Target: a calcium-binding protein from Moorena (possibly a single domain of it)

Target sequence: MESFNNITGTPGNDTLSGTGANDQIDGLAGDDMIFGREGMNILFGREGNDRLEGGSQQDTIIGGTGNDTIFGSEGDNAIIGMSGDDVLYSGSGDDYINSGSGNDTIWLGGGKDLIILVNSDGFDTINNFQLGQTTLHVGDTSQISIVDGAKGAEISRNGELLGVVSWTQASTLNDNFDQVFV

Starting binder: MKIEIELDEEGKKKLKEFLEKVKKDGGDIVLIDDENNIVEVKSPEDLLKLIKFLKETKYPVNRID

This is the structural model for those sequences.
């Protein structure tokens, strides 16, 4: 079952809704609201400040440029923020989260979530980290430093801040390093 | 769609093996820039296969066009 309906917006601000089947929904430019609903959907925000909601089942959600708000909702989702200051809600299920560049805010739900941290023009804030469930990928770990900061554990590489794990002590990450960093 | 993947030498090897499997299964994901590891994906079905590869290997995605 791999056929996809194609739904394409306009360069302006759109509200696009999928069907109960597998949909590929492309907002194009503009500040869009995109709802995948049921099925295994692929959602593209493109340019603009978009709101994207995967819905049920496993979805692939790509924010694009601009400051996007993404809800994985149910299912094992792939959430890719790209550039801009994005707000990402993983939802339930085992999610893959590639926040991208910029200062992103990640709210983790249940399940085994994997976060790919990329440091280019900012750092990510990770909320609701759960030891034993949440894992982080930072690439080469040889130069990683984890210290306590004002809002939580601060993860840096070579003095450059990659992320802040909110309300979490640095010792929680350091004492469990191999379990957390994959 | 064009996707740039940040790969080390092992990752380049894994990508090439993955691309061969996709081709064998009737898909079409083409490496269009070997230096920057940019692939082109033309169908949603093949995009899902690539996403599964990325989840399994944990390589970062730099850009999606």
């Amino acid at each position: 079952m791999e056929s996809f309906n194609n739904i394409t917006g306009t360069p302006g601000n759109d509200t696009l809704s999928g069907t109960g089947a597998n949909d590929q929904i492309d907002g194009l430019a503009g500040d869009d609201m995109i709802f995948g609903r049921e099925g295994m959907n692929i959602l593209f925000g493109r340019e603009g400040n978009d709101r994207l909601e995967g819905g049920s089942q496993q979805d692939t959600i790509i924010g694009g440029t601009g400051n996007d708000t993404i809800f994985g909702s149910e299912g094992d989702n792939a959430i890719i923020g790209m550039s801009g200051d994005d707000v990402l809600y993983s939802g339930s299920g085992d999610d893959y989260i590639n926040s991208g560049s910029g200062n992103d805010t990640i709210w983790l739900g249940g399940g085994k979530d994997l976060i790919i941290l990329v440091n280019s023009d900012g750092f990510d804030t990770i909320n609701n980290f759960q030891l034993g469930q949440t894992t982080l990928h930072v690439g080469d770990t040889s130069q990683i430093s984890i210290v306590d900061g004002a809002k939580g554990a601060e993860i840096s590489r070579n003095g450059e801040l990659l992320g802040v794990v909110s309300w979490t002590q640095a010792s929680t990450l350091n004492d469990n390093f191999d379990q957390v960093f994959v | 769609m064009k996707i740039e993947i940040e790969l080390d030498e092992e990752g380049k090897k894994k990508l090439k093996e993955f691309l061969e499997k996709v081709k064998k299964d009737g898909g079409d994901i083409v490496l269009i820039d070997d230096e920057n590891n940019i692939v082109e994906v033309k169908s949603p079905e093949d995009l899902l296969k690539l996403i599964k590869f990325l989840k399994e290997t944990k390589y970062p995605v730099n850009r999606i066009d």

All structures and binding effects here are model predictions, not experimental findings.

## Mutant E17K/F53W

E17K/F53W was predicted to be helpful and became the best design so far. Neither binder position, 17 in helix 1 or 53 in helix 2, touched the target steadily before or after, so the contacts did not explain the gain.

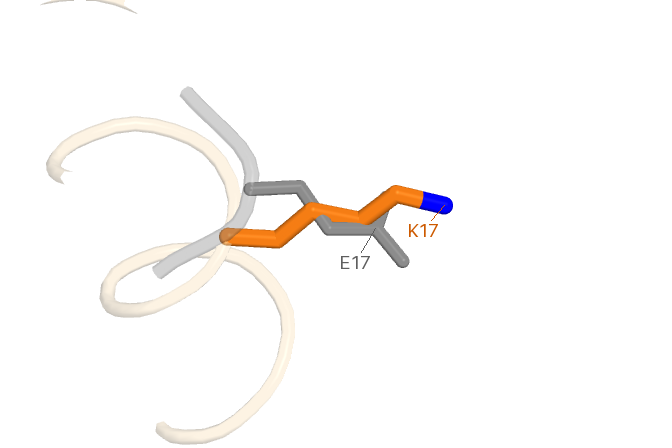
E17K, with no target residue close enough to draw; close-ups show old side chains in gray, new ones in orange and target residues in blue. Only one of the repeated predictions is pictured each time, with dashes for its possible hydrogen bonds; some don't hold up in repeat predictions, and the text doesn't count them.

## Mutant L48I/L54Q

With L48I/L54Q, predicted affinity decreased sharply, and the binding geometry became uncertain. In helix 2, L48 had rested against target F4 and I42, while L54 had grazed target Y96. Isoleucine branches near the backbone and glutamine is polar, so either could have disturbed this hydrophobic face.

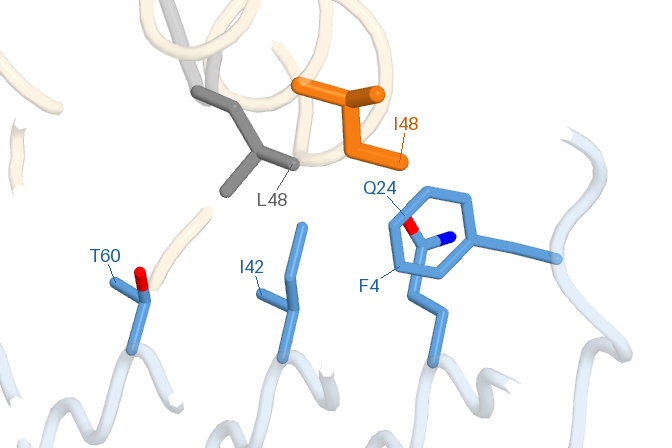
L48I with target F4, Q24, I42 and T60.

## Mutant P44Y/L48Y/R63A

The predicted effect of P44Y/L48Y/R63A was strongly negative. In helix 2, Y44 kept proline's contacts with target F4 and Q24 and added I42, while Y48 stayed against F4 and I42. Position 63, in strand 4, still only brushed target M82. However, binder E45 lost target F4 and binder I64 lost target I62, perhaps because the new rings crowded the interface.

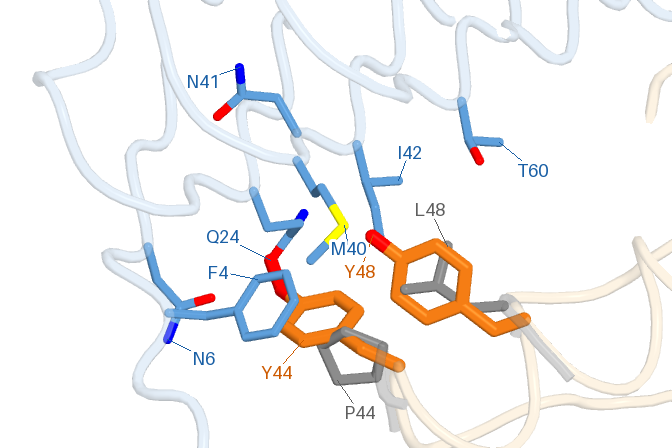
P44Y/L48Y with nearby target residues, including F4, Q24 and I42.

## Mutant L47V/L48I/P60V

L47V/L48I/P60V made the modelled interaction much weaker. The shorter V47 kept target I42 but lost F44, I48 retained leucine's partners, and V60 in strand 4 settled against target I116 and V118. Binder M1 gained target I62, but binder E45, K55 and I64 each lost a partner. Beta-branched residues tend to strain helices, a possible cost at 47 and 48.

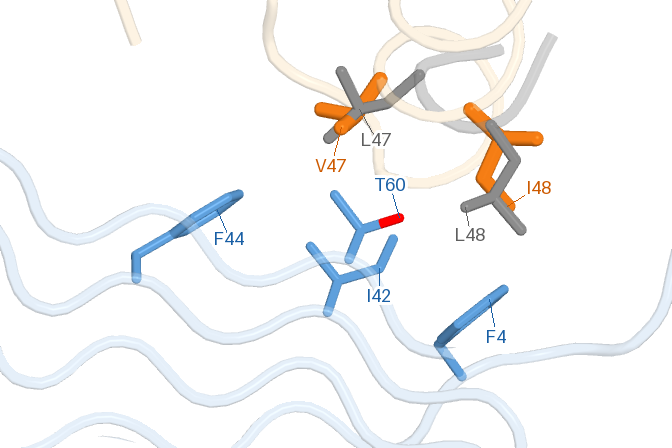
L47V/L48I with target F4, I42, F44 and T60.

## Mutant D65K

D65K was predicted to be harmful. The binder's last residue only skimmed target R46 in either form, and binder E45 lost target F4. Replacing a negative charge with a positive one near an arginine may have introduced repulsion.

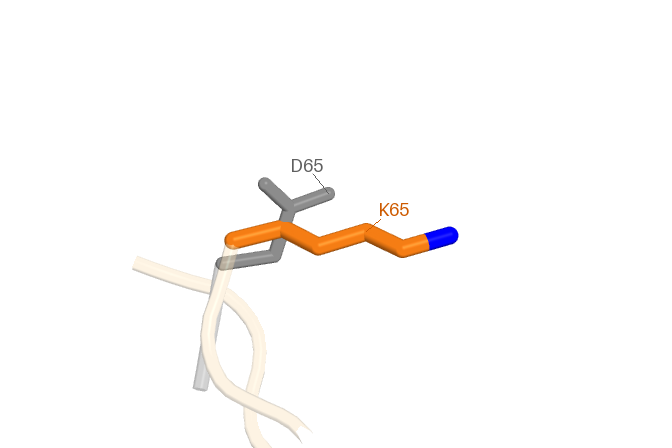
D65K, with no target residue close enough to draw.

## Mutant P44Y/I64M

Predicted affinity fell steeply with P44Y/I64M. Y44 traded target F4 for I42 and F44 while keeping Q24. In strand 4, I64 had covered target I62, I80 and M82, but methionine reached only M82. The binder shifted, and its E45, L47 and I51 all lost contacts, suggesting a poorer fit along helix 2.

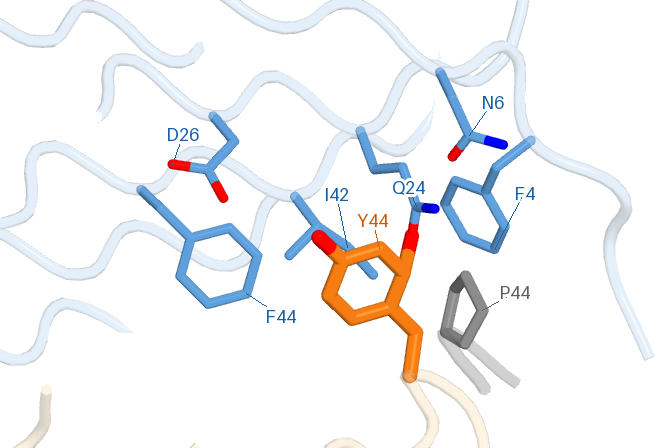
P44Y with nearby target residues, including F4, Q24, I42 and F44.

## Mutant K58G

For K58G, the predicted effect was negative. The binder's loop lysine had lain against target L114, H137 and V182 and made a backbone hydrogen bond to H137. Glycine lost that bond and most of the packing, which lysine's long aliphatic chain probably supplied. New contacts nearby, including a backbone hydrogen bond from binder Y59 to target Y96, did not compensate.

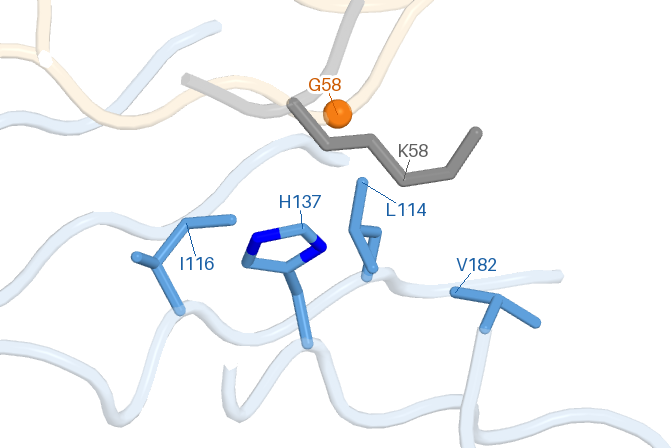
K58G with target L114, I116, H137 and V182.

## Mutant P60G

P60G made the modelled interaction much stronger and became the best design so far. Like proline, glycine touched the target only lightly, here at Y96, N98 and I116. The gains came around it: binder Y59 formed a backbone hydrogen bond to target Y96, binder L54 closed against that tyrosine, and binder E6 reached target V118. Removing the rigid ring probably let strand 4 settle against the target.

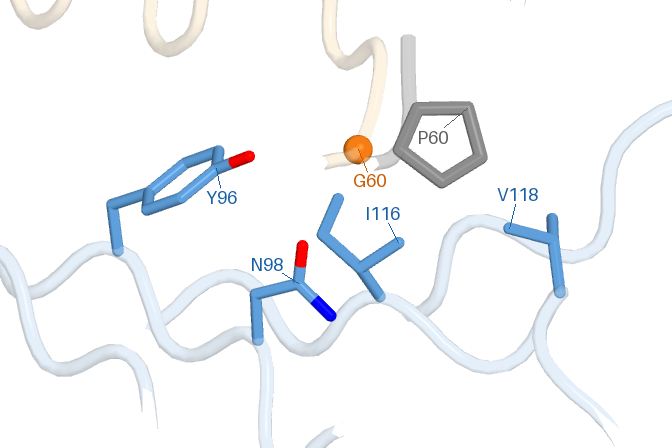
P60G with target Y96, N98, I116 and V118.

## Mutant D28K

D28K was predicted to be very harmful. This binder loop position had no lasting target contact either way, and binder L47 even gained target F44. The contacts left the loss unexplained.

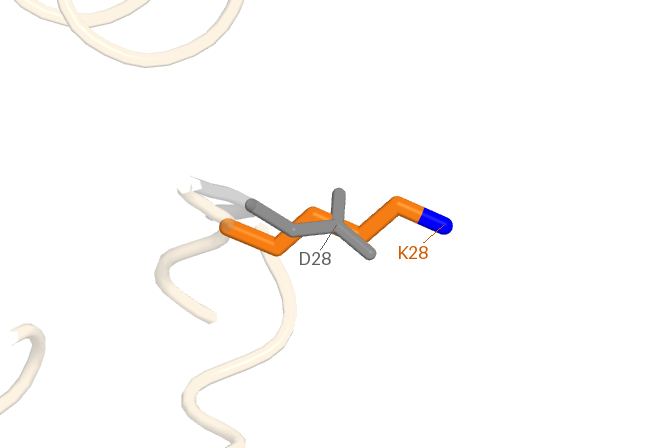
D28K, with the old binder laid onto the new pose and no target residue close enough to draw.

## Mutant L47F

L47F left predicted affinity about the same and was not kept. Leucine had touched target I42, whereas phenylalanine spread across I42, F44, T60 and I62. This largely hydrophobic patch apparently had room for a ring without rewarding it.

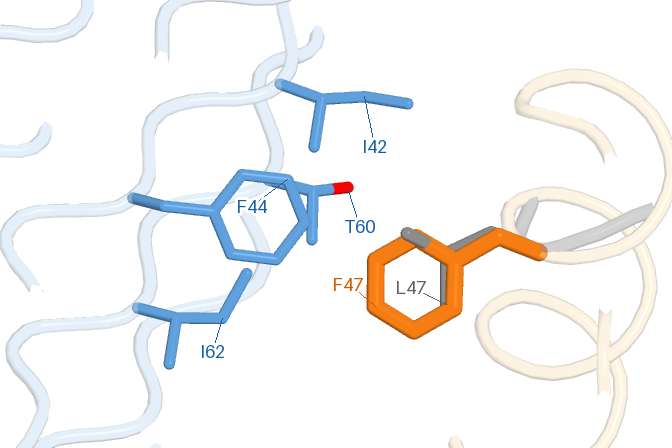
L47F with target I42, F44, T60 and I62.

## Mutant K42E/L47F

K42E/L47F was predicted to be harmless, but brought no gain and was not kept. F47 again covered target I42, T60 and I62. Binder loop position 42 made no steady contact with either charge, consistent with its tolerating the reversal.

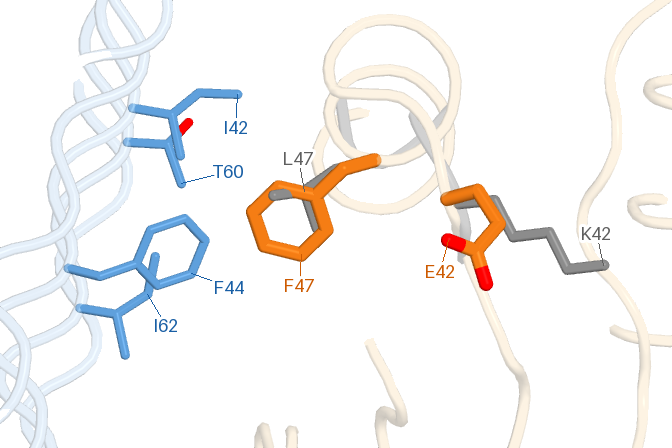
K42E/L47F with target I42, F44, T60 and I62.

## Mutant R63M/I64Y

Under R63M/I64Y, the modelled interaction got much weaker. M63 engaged target G64, T65 and M82, where arginine had only brushed M82. Y64, however, lost isoleucine's entire hold on target I62, I80 and M82, and binder E6, E45 and L54 also lost contacts. Tyrosine may have been too bulky for that patch, though neither mutation was tried alone.

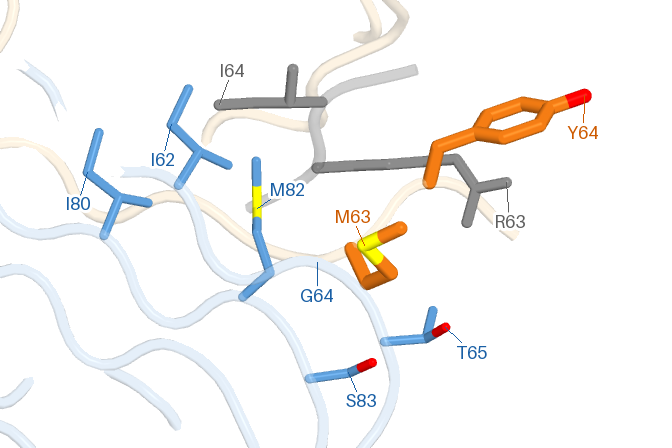
R63M/I64Y with nearby target residues, including I62, I80 and M82.

## Mutant E6Q/K49F/K58Y

E6Q/K49F/K58Y had a large negative predicted effect. In strand 1, Q6 left target V118 for G100 and a backbone hydrogen bond to N98, while position 49 in helix 2 stayed out of contact. Y58 touched target I116 and H137 but gave up L114, V182 and the bond to H137. The binder moved, and its Y59 and V61 lost their backbone hydrogen bonds to target Y96 and N98, a plausible source of the decline.

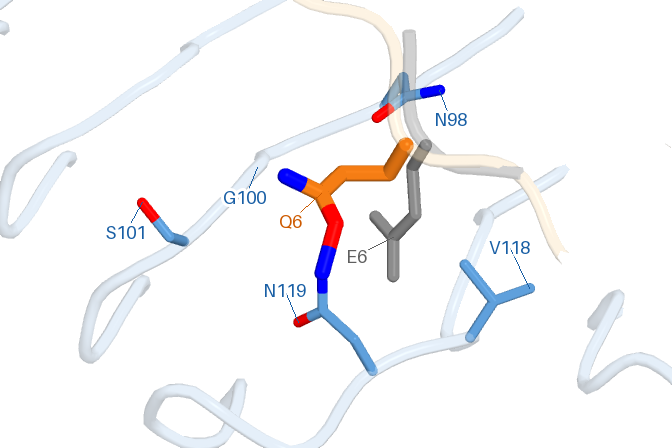
E6Q, with the old binder laid onto the new pose, near target N98, G100 and V118.

## Mutant P44V/G60K

P44V/G60K greatly decreased predicted affinity, and the binder could not be placed reliably. P44 had met target F4 and Q24, and G60 had sat close to target Y96, N98 and I116. Lysine might have crowded that space, or helix 2 might have needed its proline.

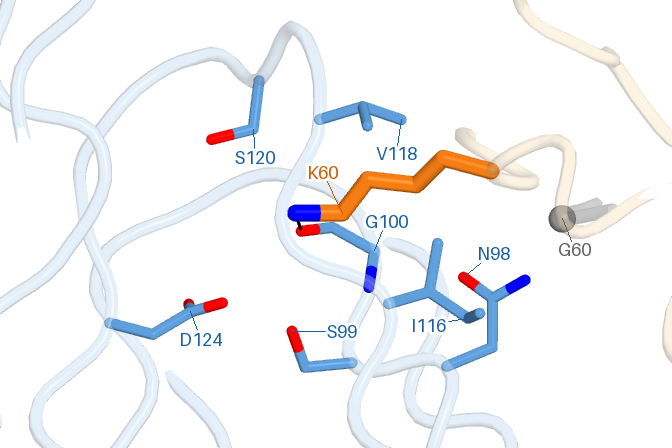
G60K with nearby target residues, including N98, I116 and V118.

## Mutant E45I/L48E/K55V

The helix 2 mutant E45I/L48E/K55V was predicted to be harmful. I45 kept target F4 and exchanged target M1 for E2. E48 added a hydrogen bond to target T60 but put a charge against hydrophobic F4 and I42. V55 kept target Y96 while losing A78 and lysine's hydrogen bond to the target D76 backbone. Either the charge or the shortened reach could have contributed.

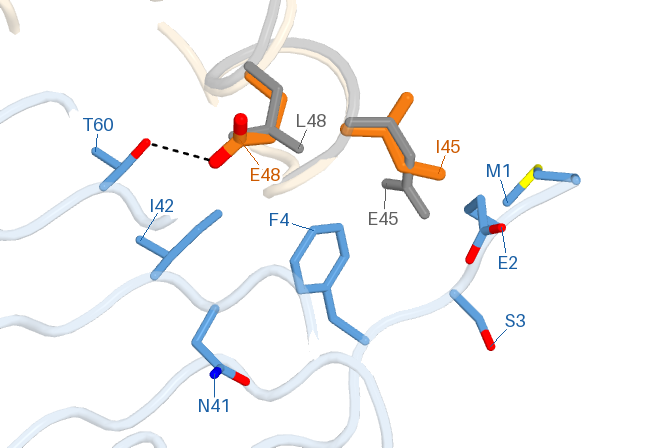
E45I/L48E with nearby target residues, including E2, F4, I42 and T60.

## Mutant I5L/E6N/L47F

Predicted affinity increased with I5L/E6N/L47F, which became the best design so far. Position 5 in strand 1 stayed clear of the target, N6 loosened the contact with target V118, and F47 extended from target I42 to T60 and I62. Binder K58 lost its packing against target H137. Since L47F alone had been neutral, the strand 1 mutations probably contributed, although the contacts did not show how.

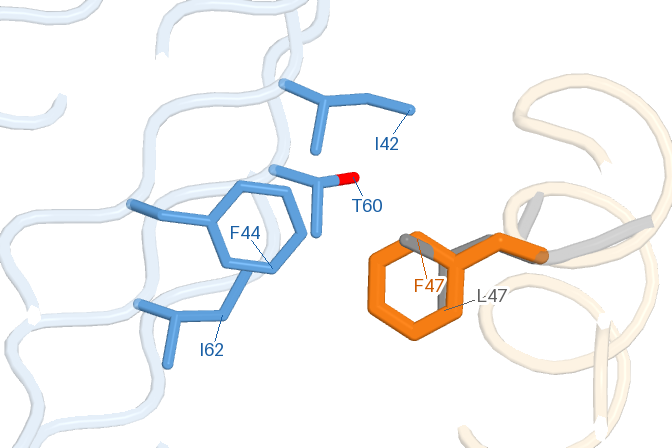
L47F with target I42, F44, T60 and I62.

## Mutant L48I/I51K/R63M

L48I/I51K/R63M weakened the modelled interaction severely, leaving no dependable binding geometry. L48 had contacted target M1, F4 and I42, I51 had leaned on target T60, and R63 had grazed target M82. Lysine at 51 may have brought charge into a tightly fitted area. L48I again accompanied a large loss, but was never isolated.

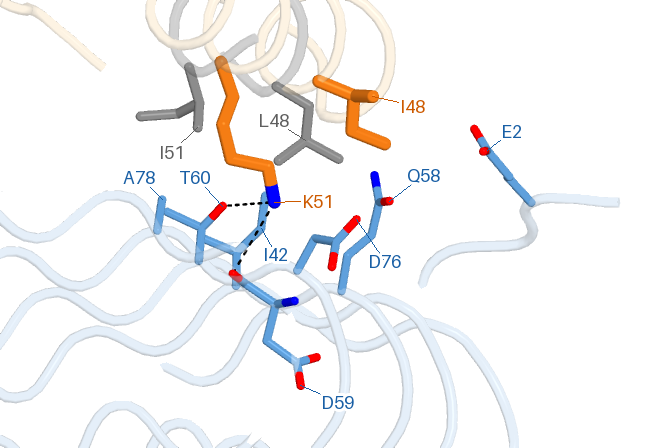
L48I/I51K with nearby target residues, including I42, T60 and D76.

## Mutant N6D/L48W

The predicted effect of N6D/L48W was about neutral, and it was not kept. D6 only skimmed target V118, as asparagine had. W48 kept leucine's partners and added target M40, Q58, D59 and T60, while binder F47 moved from target T60 to F44. Binder E45 also gained a hydrogen bond to the target F4 backbone. The broader contact brought no net predicted benefit.

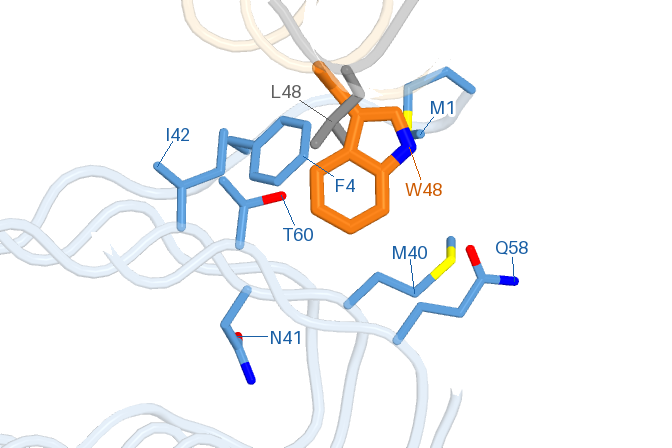
L48W with nearby target residues, including F4, M40, I42 and T60.

## Final design

The best design overall carried I5L/E6N/E17K/L47F/F53W/P60G. Its predicted binding was far stronger than the starting binder's, and its interface was modelled with confidence.

Final binder: MKIELNLDEEGKKKLKKFLEKVKKDGGDIVLIDDENNIVEVKSPEDFLKLIKWLKETKYGVNRID

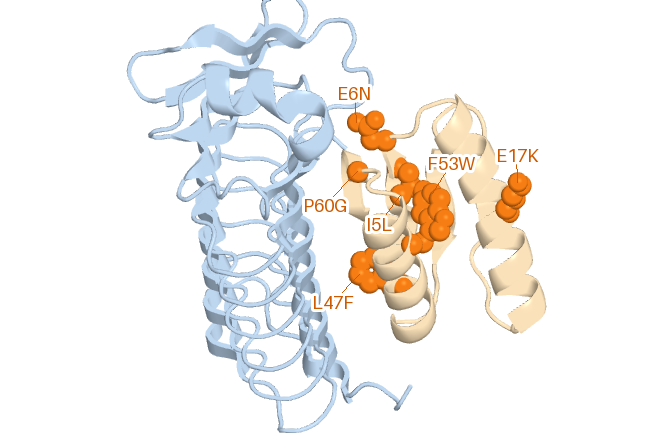
The final complex, with the target pale blue, the binder pale orange and side chains that differ from the start as orange spheres.

## What the predictions favor

The predictions favor a largely hydrophobic helix 2 face against target F4, I42, T60 and I62: proline at binder position 44, leucine or phenylalanine at 47, leucine or possibly tryptophan at 48, and isoleucine at 51. Binder L54 covers target Y96, and I64 suits target I62, I80 and M82. Long lysines are favored at 55, reaching target D76, A78 and Y96, and at 58, reaching L114, H137 and V182. Glycine at 60 gave the clearest single predicted gain, probably by helping binder Y59 and V61 form backbone hydrogen bonds with target Y96 and N98.

The predictions disfavor glycine at binder position 58 and lysine in place of D28 or D65. Replacing P44 or I64, introducing isoleucine at 48, or adding charge at 48 or 51 also looks risky, though these were tried only in combination. Larger side chains often touched more of the target without improving predicted affinity.